# Shaping a minibinder against RnfH

The target was RnfH, a small protein from Neisseria gonorrhoeae.

Target sequence: MLEIEIVYGLPDRQVLKTMQLAEGTTVRTAALQSGLDGIFENLNLHSAPLGIFGKAVKDDTPLRDGDRIEVYRPLLIDPKEARRKRVQNQEE

Starting minibinder, 64 residues: SEVEYYRYEFDGREYELDVIIDRGRYYPVIFAVRPGNYAVPLRALPPKRSVEAALAAMKRVIEQ

Folding the sequences together gives this model.
């Protein structure tokens, strides 16, 4: 049995869940079994990018005991707009 | 409720600083930026009385 954590959040709600999973479970399979899409209506667990400890991983990555899965959501600030603001502030 | 979003970089790492504004209270939430322009939650802080106070509190947590 693996002990796995999974995290996802929007500005108004963040969820961490723990899961007990069979040896050999992949990261995508774990995400699909997490129930996070029952909490977050617009979350598509079939397609959301996944990471483990800050690094993006492929769907078929086997989990190790103690792994924390990160379910990625898009940035809410436009990266191009943020870069323009940063450059503009520095040039002042 | 309204949300303001800020990008912040410290020590080579990038963050999205979110401030939820609701009935005169400012709820700070720190997200870590991930490759491909994605975010994952790091920490929610107690509410503050201004956007400036919320931002300062989040920056202090990041810079510890």
């Amino acid at each position: 049995m693996l002990e796995i954590e999974i995290v996802y959040g929007l500005p108004d709600r963040q969820v961490l869940k723990t899961m007990q999973l069979a040896e050999g479970t992949t990261v995508r399979t774990a995400a699909l079994q997490s129930g996070l899409d029952g909490i977050f209506e617009n979350l598509n667990l079939h397609s959301a990018p996944l990471g483990i400890f800050g690094k993006a991983v492929k769907d078929d990555t086997p989990l190790r005991d103690g792994d924390r899965i990160e379910v990625y959501r898009p940035l809410l600030i436009d990266p191009k707009e943020a870069r323009r603001k940063r450059v503009q502030n520095q040039e002042e | 409720s309204e949300v303001e979003y800020y990008r912040y970089e410290f020590d080579g790492r990038e963050y999205e600083l979110d401030v939820i504004i609701d009935r005169g209270r400012y709820y700070p939430v720190i997200f870590a930026v991930r490759p491909g322009n994605y975010a994952v939650p790091l920490r929610a802080l107690p509410p503050k009385r201004s956007v400036e106070a919320a931002l300062a509190a989040m920056k202090r947590v990041i810079e510890q």

The site lay mainly along two stretches of the target, Tyr8 to Gln14 and Glu70 to Ile77. Four binder strands faced it, and the fourth made backbone hydrogen bonds with the target's Arg73 and Leu75. All structures and binding outcomes here were computed, not measured. Each step changed the current lead, the best binder up to that point.

## 1. Glu16Trp and Val40Met

Binder Glu16, on strand 2, formed a salt bridge with target Arg73 and hydrogen bonds to the backbone of target Leu76 and Ile77. Binder Val40, on strand 4, lay against target Glu70 and Tyr72. Grafting both changes onto the current lead greatly loosened its predicted grip. No reliable bound arrangement emerged, perhaps because tryptophan could not replace the carboxylate's polar bonds.

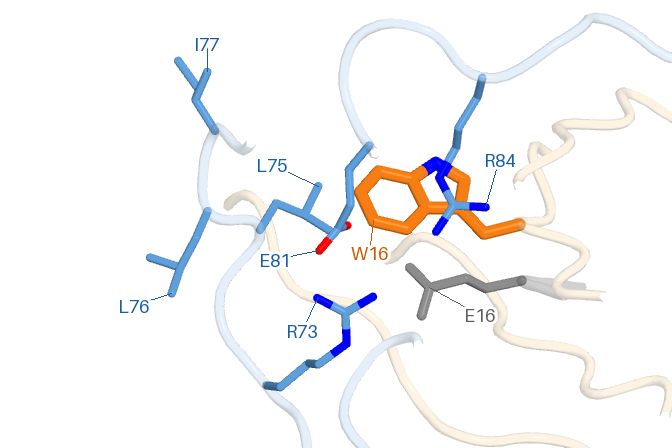
Glu16Trp, with the old side chain gray, the new one orange, and target residues including Arg73, Leu76 and Ile77 blue. The close-ups each come from a single predicted structure, whose polar contacts are dashed; only those that persist from model to model count as bonds in the text.

## 2. Tyr6Val and Tyr38Trp

Binder Tyr6, on strand 1, grazed target Ile77, while binder Tyr38, on strand 4, nestled among target Pro49, Tyr72, Arg73 and Pro74. So edited, the binder was predicted to bind about as strongly, and the lead stayed. Trp38 kept the same partners, suggesting that another aromatic ring could serve.

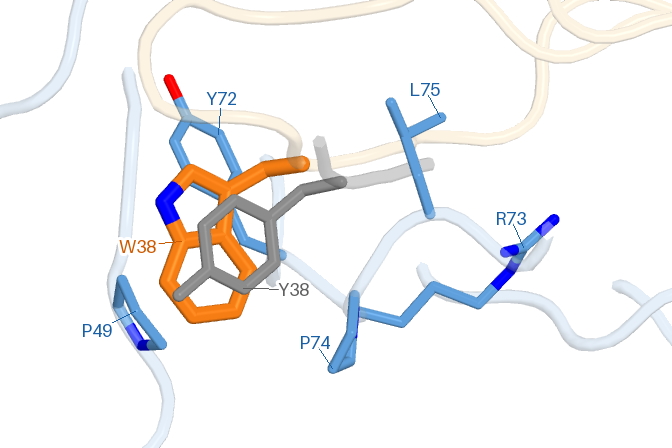
Tyr38Trp beside target Pro49, Tyr72, Arg73 and Pro74.

## 3. Glu16Val, Val40Tyr, Pro41Phe and Ala44Tyr

Binder Glu16 paired with target Arg73. On binder strand 4, Val40 met target Glu70 and Tyr72, Pro41 met target Tyr8, Gly9 and Gln14, and Ala44 brushed that glutamine. Introduced together, the changes produced a loss in predicted binding and were dropped. Val16 only skimmed target Leu75, and the binder shifted. Lost polar bonds or added bulk could have been responsible.

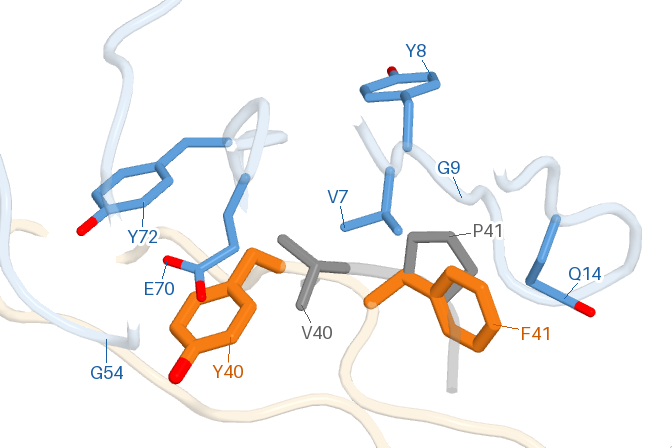
Pro41Phe and Val40Tyr with target Val7, Tyr8, Gln14, Glu70 and Tyr72.

## 4. Glu9Tyr and Tyr38Ile

Binder Glu9 had no consistent partner, whereas binder Tyr38 touched target Pro49 and Tyr72 through Pro74. Adding this pair sharply weakened the modelled grip, and the lead stood. Tyr9 found no lasting contact, and Ile38 no longer reached target Pro74. A short, branched side chain probably covered this patch less well than a ring.

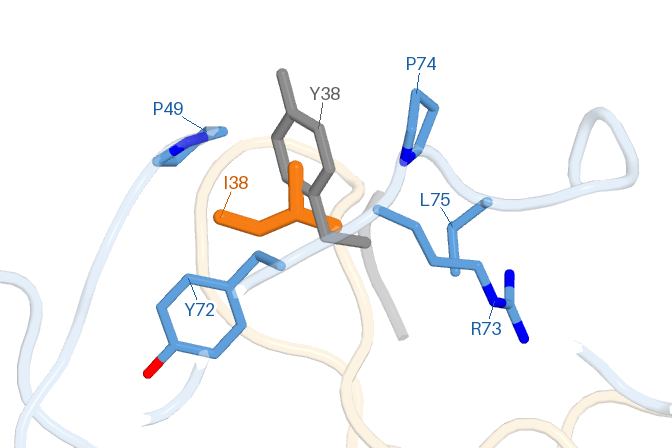
Tyr38Ile near target Pro49, Tyr72 and Pro74.

## 5. Arg7Ile, Glu16Phe, Phe31Tyr and Arg34Asn

Binder Arg7 leaned on target Ile77 and Ala82, and binder Glu16 paired with target Arg73. On binder strand 3, Phe31 covered target Gly9 through Pro11 and Arg73, while Arg34 paired with target Glu70. With these changes, the binder was expected to bind far less strongly and was discarded. Its placement was uncertain, although removing salt-bridging side chains was a plausible cause.

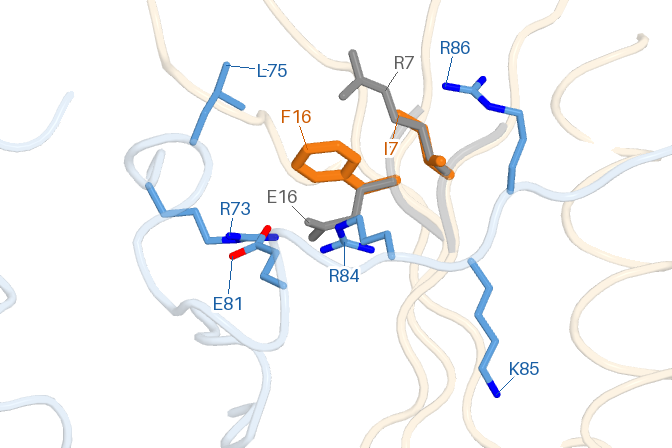
Arg7Ile and Glu16Phe near target Arg73, Leu75 and Arg84, with the old binder overlaid on the new pose.

## 6. Arg7Leu, Asp18Asn, Tyr38Leu and Ala39Val

In the binder, Arg7 touched target Ile77 and Ala82, and Tyr38 covered the patch around target Tyr72. Binder Asp18 and Ala39 held target Arg73 by a salt bridge and a backbone hydrogen bond, respectively. Placed in the current lead, the changes lowered computed binding and were not kept. The binder moved, Asn18 lost the salt bridge, and Leu38 lost target Arg73 and Pro74. Either loss might have mattered.

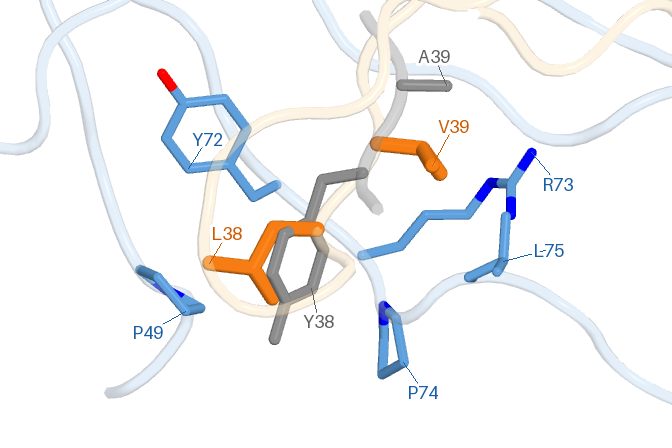
Tyr38Leu and Ala39Val with target Pro49 and Tyr72 through Leu75.

## 7. Arg7Leu and Ala39Val

Binder Arg7 rested on target Ile77 and Ala82, and binder Ala39 bonded to the backbone of target Arg73. Grafting in just these changes left the predicted grip essentially unchanged, so the lead remained. Leu7 gained a backbone bond with target Val87, and Val39 kept its own while reaching target Leu75. The loss in step 6 therefore seemed to involve binder position 18 or 38.

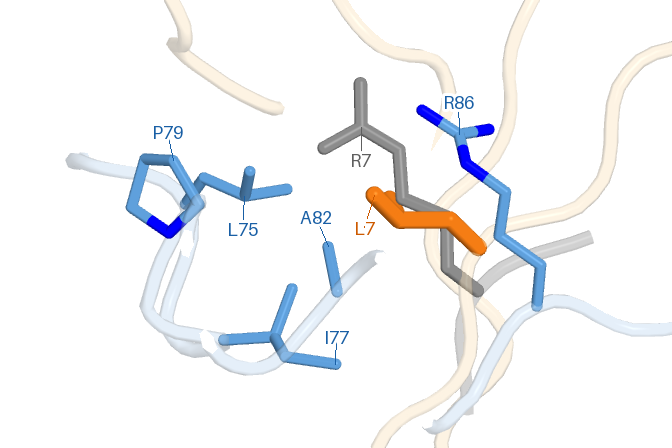
Arg7Leu among target Leu75, Ile77, Ala82 and Arg86.

## 8. Glu16Trp and Phe31Asp

Binder Glu16 and Phe31 both met target Arg73, and the ring also covered target Gly9 through Pro11. The edited binder was predicted to bind much less strongly and was set aside. It shifted, with Trp16 against target Leu75, Ile77 and Arg84, and Asp31 paired with target Arg73. The new salt bridge apparently could not repay the lost packing and hydrogen bonds.

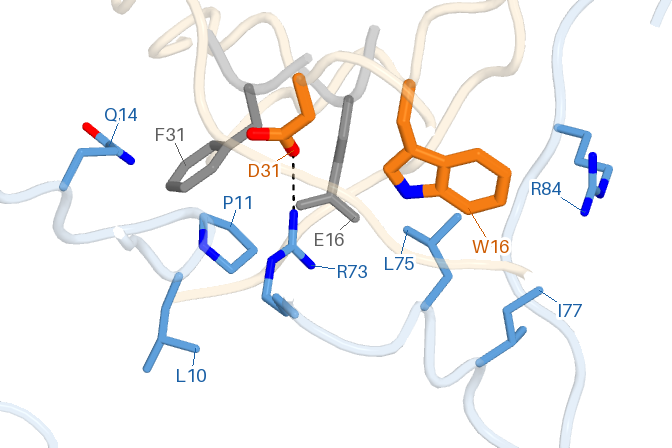
Glu16Trp and Phe31Asp with target Pro11, Arg73, Leu75 and Ile77.

## 9. Asp18Asn and Asn37Gly

Binder Asp18 touched target Pro11 and paired with target Arg73, while binder Asn37 bonded to the backbone of target Leu75. Introduced into the current lead, the pair made little difference to predicted binding and was not adopted. Gly37 kept the backbone bond, which needs no side chain. Asn18 gave up the salt bridge at no evident cost, pointing to Tyr38Leu as the likelier problem in step 6.

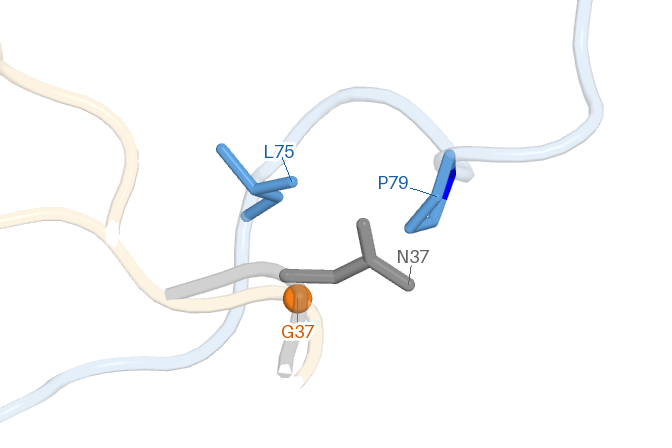
Asn37Gly beside target Leu75 and Pro79.

## 10. Arg34Met and Pro35Met

Binder Arg34 paired with target Glu70 and lay on target Gly54 and Tyr72, which the binder's loop residue Pro35 only grazed. Installing both methionines greatly loosened the modelled grip, and neither was retained. Met34 preserved the packing but not the salt bridge, and the binder moved. Losing either the charge or proline's rigidity could explain this.

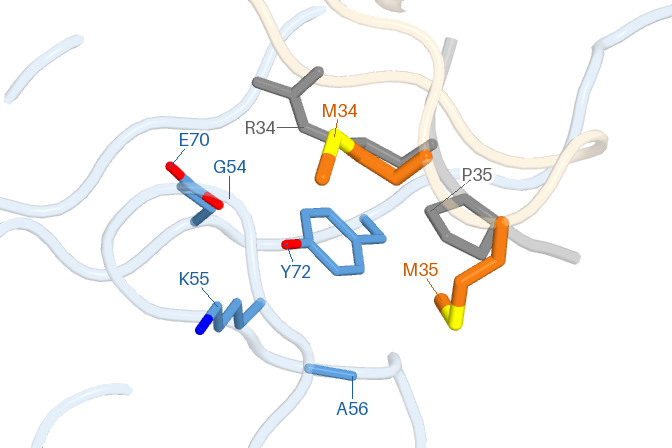
Arg34Met and Pro35Met near target Gly54, Ala56, Glu70 and Tyr72.

## 11. Val3Thr and Ile20Val

Binder Val3 and Ile20, on strands 1 and 2, both touched target Pro11, and the isoleucine also met target Asp12. Edited this way, the binder was predicted to bind more strongly and became the current lead. Both new residues kept target Pro11, Val20 cleared target Asp12, and binder Tyr8 reached target Val87. Withdrawing a nonpolar group from a carboxylate may have helped, but neither change was tested alone.

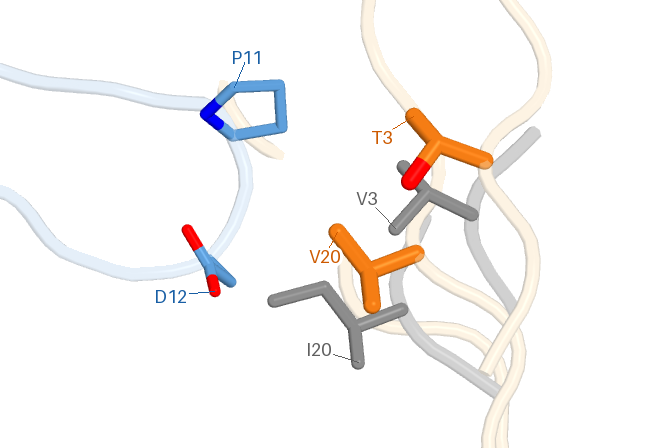
Ile20Val and Val3Thr beside target Pro11 and Asp12.

## 12. Arg7Asp and Ala39Glu

Binder Arg7 now lay near the like-charged target Arg86 and bonded to the backbone of target Val87. Binder Ala39 still held target Arg73. Brought into the current lead, the acids produced a large loss in predicted binding and were rejected. Each paired with its neighbouring arginine, but the binder shifted and its Tyr5 left target Leu76 and Ile77. Charge pairing seemingly came at the expense of fit.

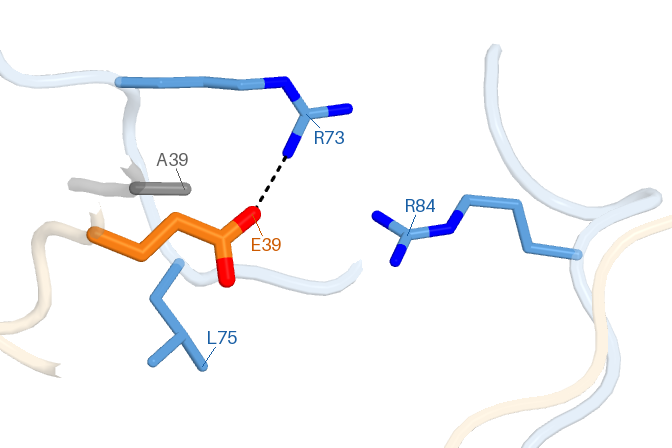
Ala39Glu with target Arg73, Leu75 and Arg84.

## 13. Glu9Gln and Ala39Trp

Binder Glu9 skimmed target Arg86 and Asn89, while binder Ala39 sat against target Arg73. Grafting on these changes severely weakened the predicted grip, leaving the lead in place. No dependable pose resulted. Tryptophan may have been too bulky where the two backbones met.

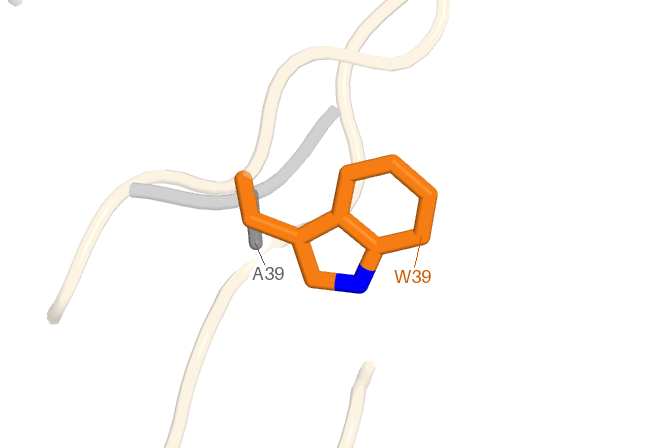
Ala39Trp, with the old binder overlaid on the new pose and no target residue near enough to draw.

## 14. Val40Trp and Pro41Thr

Binder Val40 contacted target Glu70 and Tyr72, and binder Pro41 contacted target Val7 through Gly9 and Gln14. Carrying both changes, the binder was expected to bind far more weakly and was dropped. It could not be placed with confidence. As in steps 1 and 3, a larger residue at binder position 40 accompanied a loss, hinting at crowding.

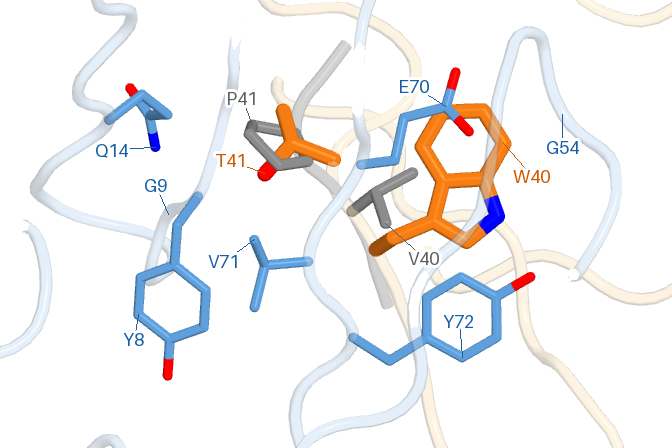
Val40Trp and Pro41Thr among target Tyr8, Gln14, Glu70 and Tyr72.

## 15. Val20Trp and Phe31Leu

Binder Val20 and Phe31 shared target Pro11, and the ring also met target Gly9, Leu10 and Arg73. Introduced together, the changes caused a steep fall in computed binding, so the lead stayed. With no trustworthy complex to inspect, crowding by tryptophan and loss of the phenyl ring both remained possible causes.

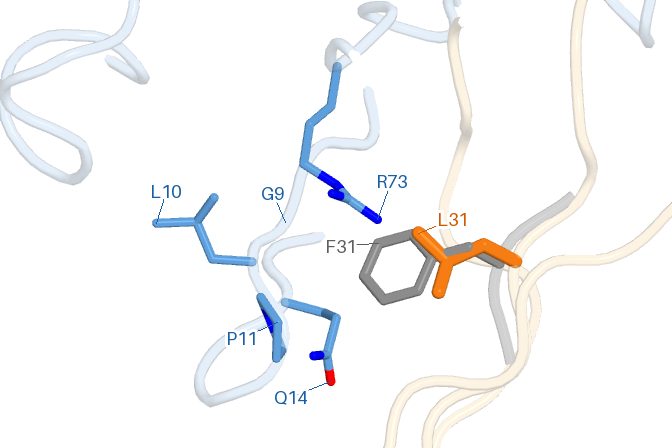
Phe31Leu near target Gly9, Leu10, Pro11 and Arg73.

## 16. Arg7Leu and Lys59Ile

Binder Arg7 touched target Ala82 and Arg86, while Lys59, on the binder's helix, touched target Val87. Adding these changes slightly tightened the predicted grip, giving a new lead. Leu7 kept the backbone bond to target Val87, Ile59 still touched that valine, and binder Glu16 gained a bond to the backbone of target Ile77. Relief of charge repulsion may have contributed, although Arg7Leu brought no gain in the setting of step 7.

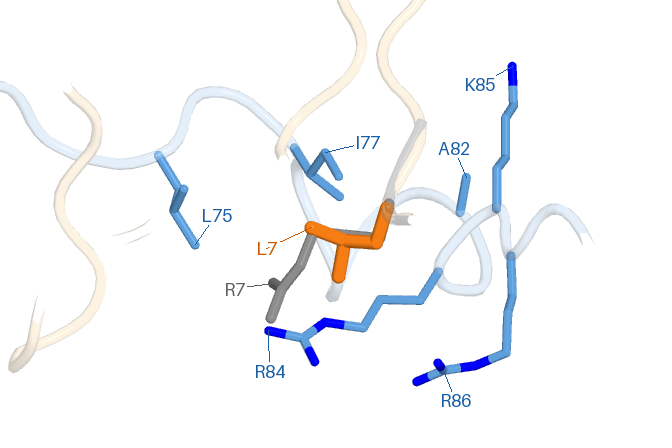
Arg7Leu with target Ile77, Ala82 and Arg86.

## 17. Tyr5Ala, Asp18Leu, Met58Ser and Ile59Lys

Binder Tyr5 lay on target Leu76 and Ile77, and binder Asp18 met target Pro11 and Arg73. On the binder's helix, Met58 had no regular partner and Ile59 touched target Val87. So changed, the binder was predicted to bind slightly more strongly and took the lead. Ala5 kept target Ile77, Leu18 touched target Pro11 and Leu76, and the restored Lys59 bonded to the backbone of target Gln88. Leucine plausibly took over packing that tyrosine had vacated, though no change was isolated.

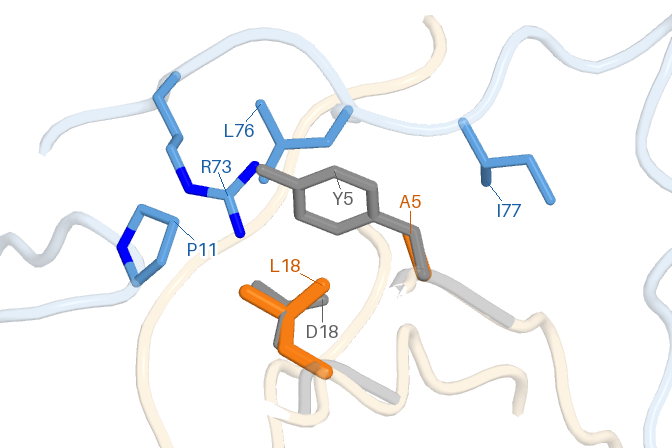
Tyr5Ala and Asp18Leu among target Pro11, Arg73, Leu76 and Ile77.

## 18. Leu7Tyr, Tyr8Phe, Glu14Gln and Asn37Ile

Binder Leu7 and Tyr8 both engaged target Val87, binder Glu14 paired with target Arg86, and binder Asn37 held target Leu75. Introduced into the current lead, the changes reduced predicted binding and were not kept. Ile37 retained its backbone bond, but Tyr7 touched only target Pro79, and Phe8 and Gln14 had no lasting partners. Disturbed contacts with the target's tail were the likely cost.

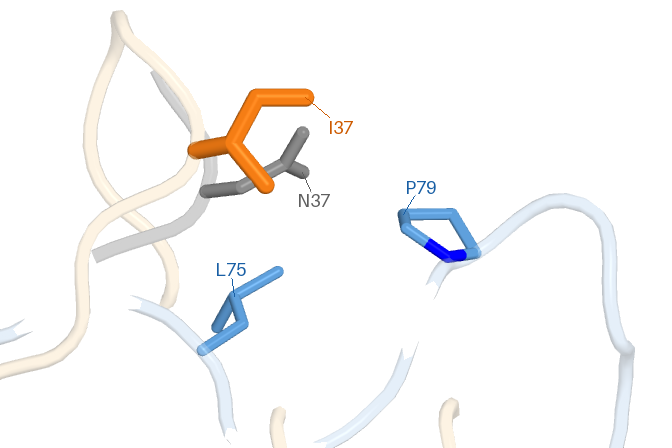
Asn37Ile beside target Leu75 and Pro79.

## The best design and what the target wanted

The design from step 17 ranked highest, with a confidently modelled interface and far better predicted binding than the start. It carried Val3Thr, Tyr5Ala, Arg7Leu, Asp18Leu, Ile20Val and Met58Ser.

Final sequence: SETEAYLYEFDGREYELLVVIDRGRYYPVIFAVRPGNYAVPLRALPPKRSVEAALAASKRVIEQ

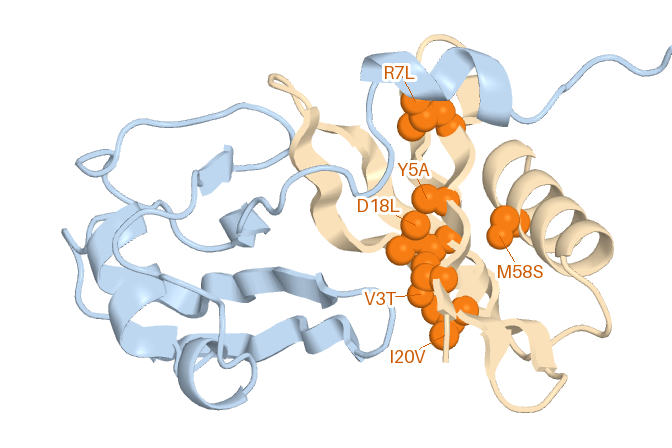
The final complex, with the target pale blue, the binder pale orange, and side chains that differ from the start as orange spheres.

The predictions favored a binder strand bonded through positions 37 and 39 to the backbone of target Leu75 and Arg73. Along that strand they preferred an aromatic ring at 38, alanine or valine at 39, and compact Val40 and Pro41. They also favored keeping binder Phe31 over target Gly9 and Leu10, binder Glu16 against target Arg73 and the nearby backbone, and binder Arg34 opposite target Glu70.

Around this core, modest side chains fared best: binder Thr3, Leu18 and Val20 around target Pro11, and binder Ala5 and Leu7 on target Ile77, with strand 1 also holding the target's tail at Val87.

Because changes always came in groups, each preference remained an inference. Taken together, the predictions argued against bulky residues at binder positions 20, 39 and 40, replacing Phe31, losing the ring at 38, removing the charges at 16 and 34, and adding salt bridges at the expense of packing.